# Minibinder substitutions against spectinomycin 9-adenylyltransferase

The target was spectinomycin 9-adenylyltransferase from Bacillales.

Target sequence: MDTQMVLDQTVELFKEELHDNLIGIYLHGSLAMGCFHPEGSDIDLIIVAAEKLSHDHMRRLVEKIMALEDTMANRQGLELSLVLESSLKELVYPPLFELHYSAFHRERYLTDDHYICGGFADADLVAHYTVIYHRGIVLYGKPIREVFMPVDRQHYVQAILNDVEHAVQDIAGSPTYYTLNLCRVLYYLKENVVSSKKEGGEWGLCVLPSEYHSIIERALDAYRQGDQSHVDSVPDELIPFAKYMLEEIHRVLD

Starting binder sequence: MKTLEELAEELMERFKEKAKEAGKSELAKKPAKQARRLLRIFEGDDEEKKEILRDFFNSMVKFYL

Modelled complex:
């Protein structure tokens, strides 16, 4: 099943299950920003409901979500959180969610018929909400600006800093991910641009010292090919780059 | 006894090895961010969180590898 058919079927699933309780369905992540790769990217959604669902209703919904995921080509994952409209209007930090699904939870959902990942708070949702507010796509329901509010800058900044906090330790094992995320974080901090990883790397080539350009170019090339393999196993140049970028990030935060 | 962080690191290393054996080394980095998010979200005791981490590892292996 191709990506558009998955989106259409997901919309129909939630319309059928929620009816008038469904406020909207909002796409974020790489697909919303035009840099989705079918072999490496999940489909990222926020579903907004007016009222809480019962536990039994959430269980049925998860089972239908897993059945839909089973029809997807290339084992792309659905990642979704169901939240209440009231929680978006009066945003508490960290935000509350009613239901979360991703393939990472699949085993537990299959083996424990009482399990629901929901009724908790998740600080990462502020990053999803910020991306939706600036770059999101409405798949169904109310316009973004009627449902979502701007989040406090400090909460978004903390969320994106969490993405790169281990960069010095981890960049050798995940060079494309950390190289582009370090660029994306610094881009936001310097220019207030909510960007994709691709856009972050492209910005880095325009503004960062030329000694780092080959690292960024290799990461962009790997990213365009959907390649999540390492560019090099342990290149000596990656750790100095991560240190430089974290120093710049901290300097701007002063 | 292993801490939650030590168990998470061990499971992520085991996932990297299985991904390499399956010829899917490009997937090796998928679990790290999601495991850390999972541990921040859940409020249960350490034994409950360890059980969830093991289920998370199994999900990753079964779904992606």
């Amino acid at each position: 099943m191709d990506t558009q058919m998955v989106l259409d079927q997901t919309v129909e699933l939630f319309k059928e299950e929620l009816h008038d309780n469904l406020i909207g369905i909002y796409l974020h992540g790489s697909l919303a920003m035009g840099c989705f790769h079918p072999e490496g990217s999940d489909i990222d959604l926020i579903i907004v409901a007016a009222e809480k669902l019962s536990h039994d209703h959430m269980r049925r919904l998860v089972e239908k979500i897993m059945a839909l995921e089973d029809t997807m080509a290339n084992r792309q994952g659905l990642e979704l959180s169901l939240v209440l409209e009231s929680s978006l209007k009066e945003l508490v930090y960290p935000p509350l969610f009613e239901l979360h699904y991703s393939a990472f939870h699949r085993e537990r959902y299959l083996t424990d018929d009482h399990y629901i990942c929901g009724g908790f708070a998740d600080a990462d949702l502020v990053a999803h909400y910020t991306v939706i507010y600036h770059r999101g796509i409405v798949l169904y329901g109310k316009p973004i600006r009627e449902v979502f509010m701007p989040v406090d800058r400090q909460h978004y900044v903390q969320a994106i800093l969490n993405d790169v906090e281990h960069a010095v330790q981890d960049i050798a094992g995940s060079p494309t991910y950390y190289t582009l995320n370090l660029c994306r974080v610094l881009y936001y901090l310097k220019e207030n641009v909510v960007s994709s990883k691709k856009e972050g790397g492209e910005w880095g080539l325009c503004v960062l010292p030329s000694e780092y350009h080959s690292i960024i170019e290799r990461a962009l090339d790997a990213y365009r090919q959907g390649d999540q393999s390492h560019v090099d196993s342990v290149p000596d140049e990656l750790i100095p780059f991560a240190k430089y970028m974290l120093e710049e990030i901290h300097r701007v935060l002063d | 006894m292993k801490t939650l962080e030590e168990l998470a690191e061990e499971l992520m290393e085991r996932f990297k090895e299985k991904a390499k054996e399956a010829g899917k080394s490009e997937l090796a980095k998928k679990p790290a961010k999601q495991a850390r998010r999972l541990l921040r979200i859940f409020e249960g005791d350490d034994e409950e969180k360890k059980e969830i981490l093991r289920d998370f590892f199994n999900s990753m292996v079964k779904f992606y590898l």

Every structure and effect described here was predicted by computation, and none was measured.

## Helix 3 and the loop before it

In trial 1, the binder substitution I52Q came out far behind in the prediction, so the starting design remained the baseline, the best design so far. I52, in helix 3, had packed against target R108, whereas the glutamine variant could not be placed reliably. The hydrocarbon stretch of that arginine probably suited a well-fitted nonpolar neighbour better than an amide.

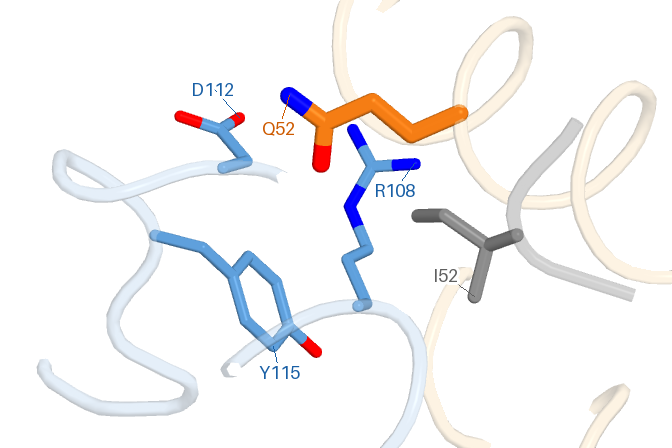
I52Q overlaid on the baseline pose, with the old side chain gray, the new one orange and target R108, D112 and Y115 blue. In every panel, a dashed line is a polar contact in that particular model; only those that persist from model to model count as bonds in the text.

Trial 2 tested F42Y, which was expected to reduce affinity. From the binder's loop, F42 had rested against target Y115, C117 and F120, but tyrosine kept only F120. The added hydroxyl may have fitted this largely nonpolar patch poorly. Elsewhere, binder Y64 gained a hydrogen bond to target D42, while binder E26 approached the similarly charged target D227.

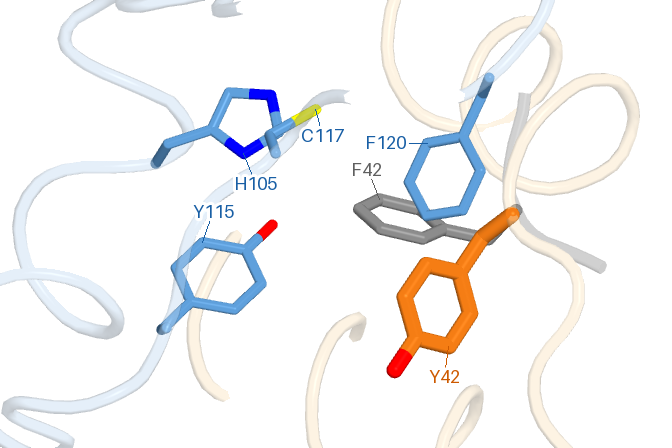
F42Y beside target H105, Y115, C117 and F120.

N58K, in trial 3, was expected to hurt badly. N58 had lain against target E107, so a positive charge might have seemed attractive. The variant had no dependable binding mode, however, and the contacts left the result unexplained.

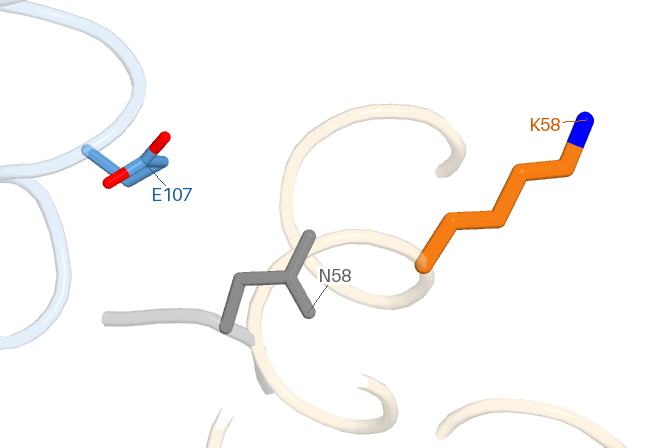
N58K overlaid on the baseline pose near target E107.

Trial 4 introduced S59G and came out behind in the prediction. Serine had packed against target F104 and hydrogen-bonded to the backbone of F104 and E107; glycine only grazed E107. Binder L38 gained contact with F104, apparently too little to replace what the small hydroxyl side chain had supplied.

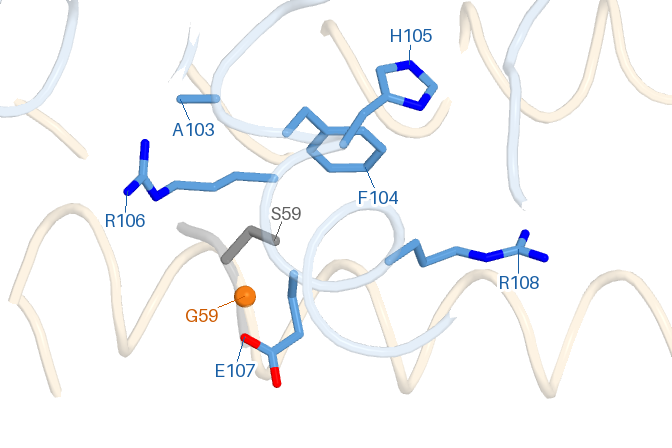
S59G beside the target stretch from A103 to R108.

At the same position, S59R in trial 5 was expected to reduce affinity sharply. No reliable complex emerged. Arginine can donate hydrogen bonds, but it was probably too long to make serine's close contacts with the target backbone. Together, the two substitutions suggested a need for a side chain both small and polar.

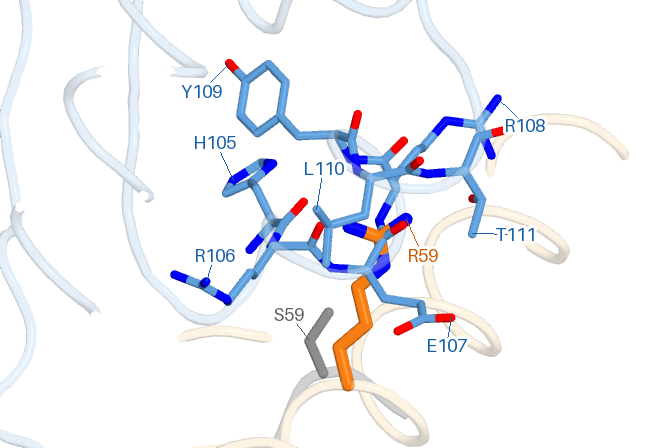
S59R overlaid on the baseline pose beside target residues H105 to T111.

## The surface facing target A103 to R108

Trial 6, L38I, made little difference to the prediction and was not kept. In helix 2, leucine had only brushed target H105, and isoleucine made no consistent contact, which may explain the tolerance. Binder E26 also came to rest against target D227, although both are negatively charged.

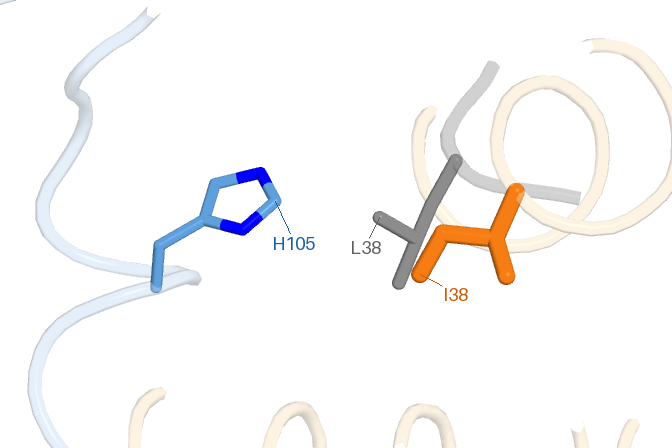
L38I near target H105.

With Q34V, trial 7 fell far behind the baseline in the prediction. Q34 had packed against target F104, and the variant's placement was uncertain. Valine is more hydrophobic, but also shorter and less favorable in a helix, so it may have lost reach or unsettled helix 2.

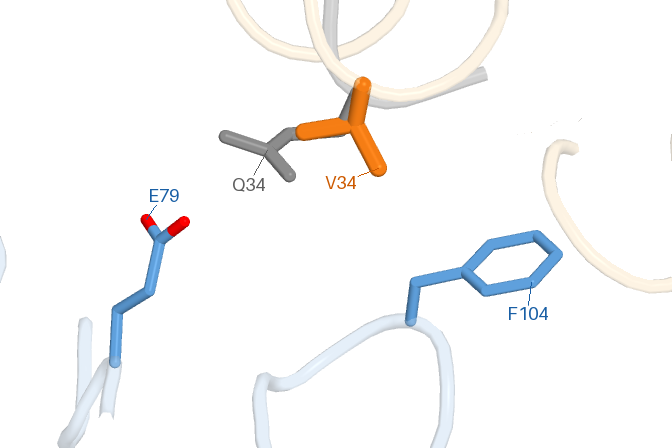
Q34V with target E79 and F104.

The substitution in trial 8, E51W, was expected to hurt. E51 had made glancing contact with target R108, while tryptophan found no lasting partner, and binder K29 lost its packing against target Y177. Trading a negative charge near arginine for an unused ring plausibly contributed.

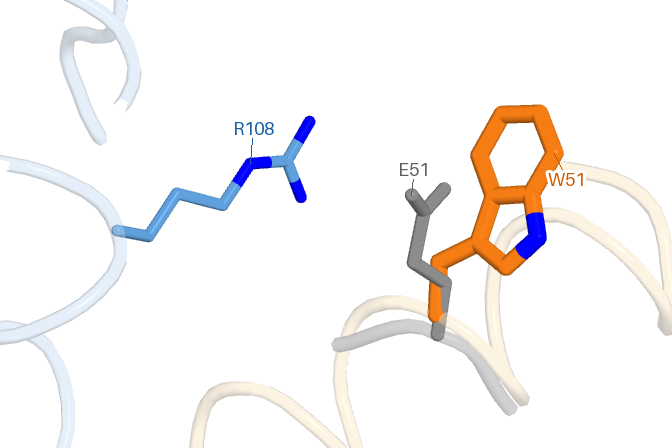
E51W near target R108.

Trial 9 tested Y64W, and a large loss of affinity was predicted. Y64 had sat against target A103, but the tryptophan variant had no well-defined position on the target. The larger double ring may have been too bulky for that space.

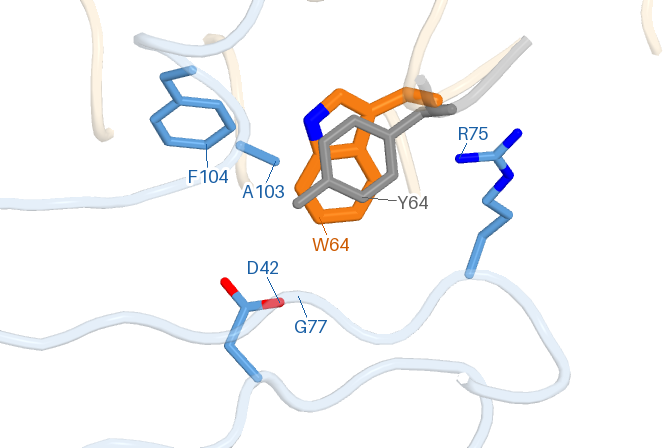
Y64W overlaid on the baseline pose among target D42, R75, G77, A103 and F104.

I52V came out behind in the prediction in trial 10. Like isoleucine, valine packed against target R108, but binder F42 lost contact with target Y115. The penalty was milder than for glutamine, suggesting that nonpolar character mattered at position 52 and that isoleucine's extra carbon improved the fit.

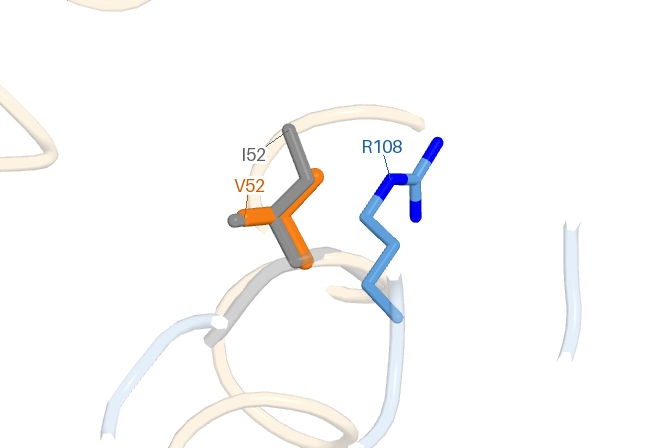
I52V against target R108.

## The start of helix 2 and the neighbours of target F104

In trial 11, K29A was expected to enhance affinity, and it became the baseline. Lysine had packed against target S174 and Y177; alanine retained Y177, and the binder shifted. Binder F15 now met target F104, binder K24 met target S229, and binder K16 formed a salt bridge with target D170.

In exchange, binder R37, F42 and D55 lost, respectively, a salt bridge to target D124 and packing against target Y115 and R108. A small, helix-favoring residue may have let the binder settle more comfortably overall.

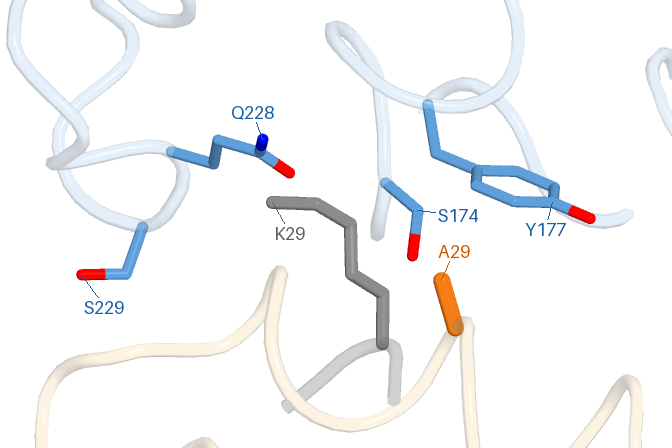
K29A with target S174, Y177, Q228 and S229.

Trial 12 added M60F to that baseline and was expected to hurt severely. Both side chains packed against target F104. Farther away, however, binder K24 left target S229, and binder S25 and E26 lost hydrogen bonds to the backbone of target G173 and Y177. A rigid ring in place of flexible methionine may have disturbed the seating of the whole binder.

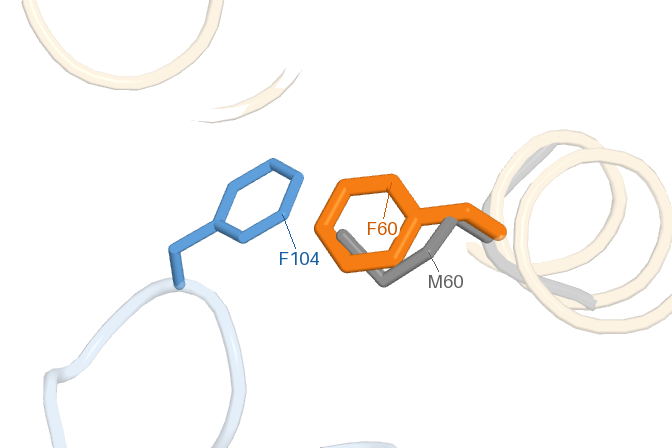
M60F against target F104.

P31F, in trial 13, came out ahead in the prediction and joined K29A in the baseline. Proline and phenylalanine each only skimmed target F104, so direct packing offered little explanation. Instead, hydrogen bonds appeared between the backbones of binder S25 and target Q228, from binder E26 to target T176, and from the backbone of binder A29 to target S174.

The contacts gained by binder F15, K16 and K24 in trial 11 disappeared. Proline lacks the amide hydrogen that a helix uses, so replacing it may have regularized helix 2 and positioned its first turn better.

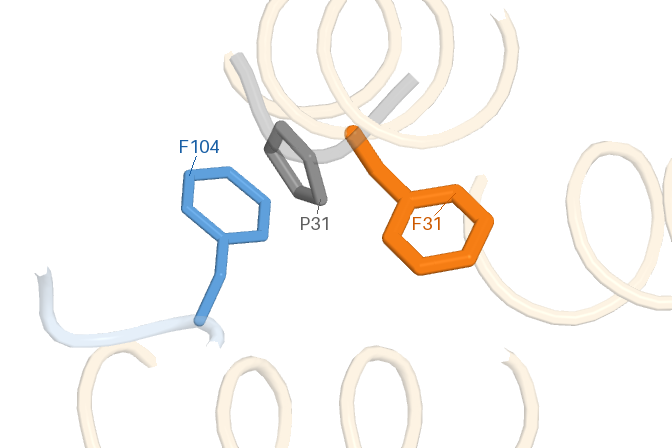
P31F near target F104.

Trial 14 tested F56G, which was expected to help and was carried forward with K29A and P31F. F56 had packed against target F104 and H105, whereas glycine scarcely reached F104. Binder F31 now packed against that ring, and binder S59 exchanged its hydrogen bond to the F104 backbone for bonds to the backbone of target A103 and R106.

Binder A29 and K30 lost packing against target Y178 and F104, respectively. Removing one ring may have made room for the other, so the benefit might have depended on F31; F56G was not tried without it.

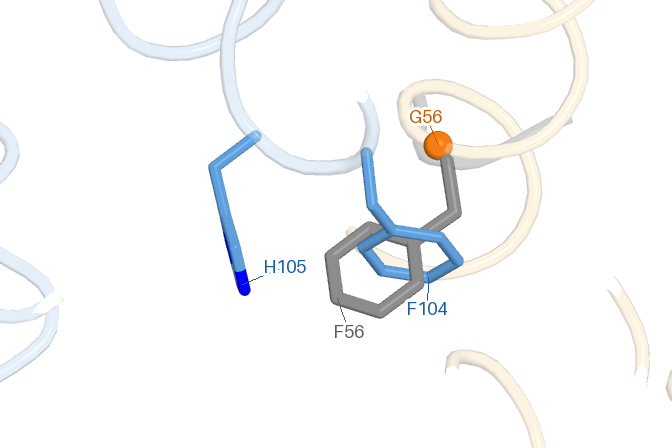
F56G beside target F104 and H105.

## The patches around target Q76 and H166

In trial 15, F63Y came out about level in the prediction, and the baseline stood. F63 had nestled among target E69, R75, Q76, G77, A103 and R106. Tyrosine added a hydrogen bond to the Q76 backbone but lost packing with G77 and R106, changes that may have cancelled out.

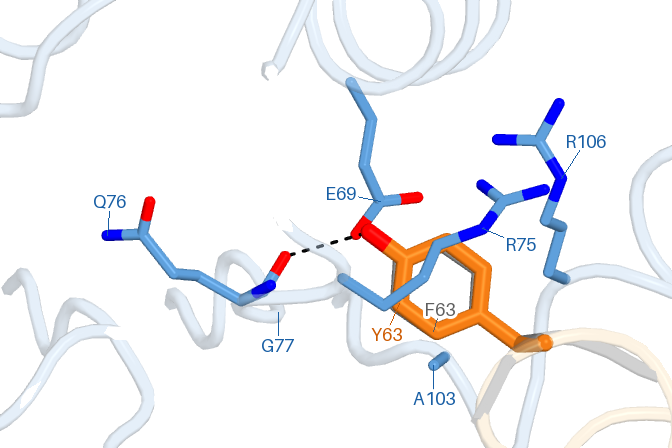
F63Y among target E69, R75, Q76, G77, A103 and R106.

Trial 16, R36E, was expected to leave affinity about the same and was not adopted. Arginine had packed against and hydrogen-bonded to target H166 and formed a salt bridge with target D170; glutamate merely brushed H166. Binder R40 and I41 also lost packing with target N162 and F120, respectively. New contacts from binder Q34, I52 and F63 to target S102, Y115 and R75, in that order, may have compensated.

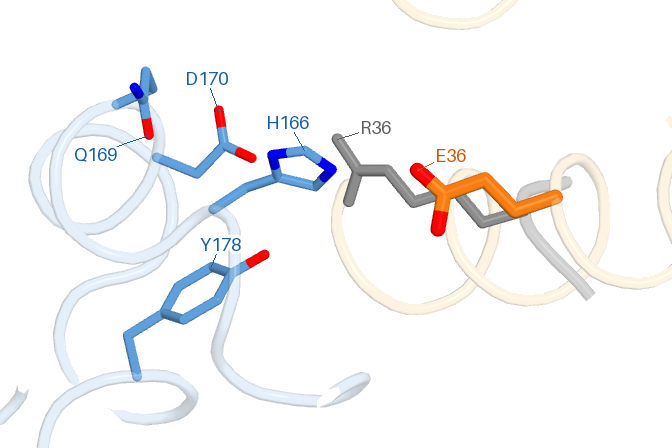
R36E near target H166, Q169, D170 and Y178.

## The interface as a whole

The best design combined K29A, P31F and F56G. It came out far ahead of the start in the prediction, and its interface was modelled with confidence.

Final binder sequence: MKTLEELAEELMERFKEKAKEAGKSELAAKFAKQARRLLRIFEGDDEEKKEILRDGFNSMVKFYL

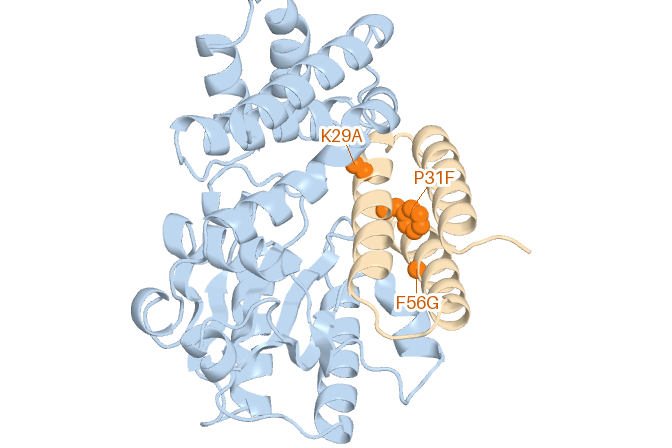
The final complex, with the target pale blue, the binder pale orange and the side chains changed by K29A, P31F and F56G as orange spheres.

The predictions favored a binder that surrounded target F104 with F31, Q34, L38, L53 and flexible M60, with glycine at 56 once F31 was present. They also favored small alanine at 29 and phenylalanine over proline at 31, with the start of helix 2 hydrogen-bonded to target S174, T176 and Q228. In helix 3, the preferences were nonpolar I52 against target R108, neutral N58, a small hydroxyl at 59, phenylalanine or tyrosine at 63, and tyrosine at 64.

Nonpolar binder I41 and F42 covered target F120. Binder K30, K33, R37 and R40 paired with target acids, although these positive charges were never varied. Positions 36 and 38 each tolerated the one alternative tried.

The predictions argued against bulkier replacements at binder positions 51, 58, 59, 60 and 64, added polarity at 42 and 52, and shorter side chains at 34, 52 and 59.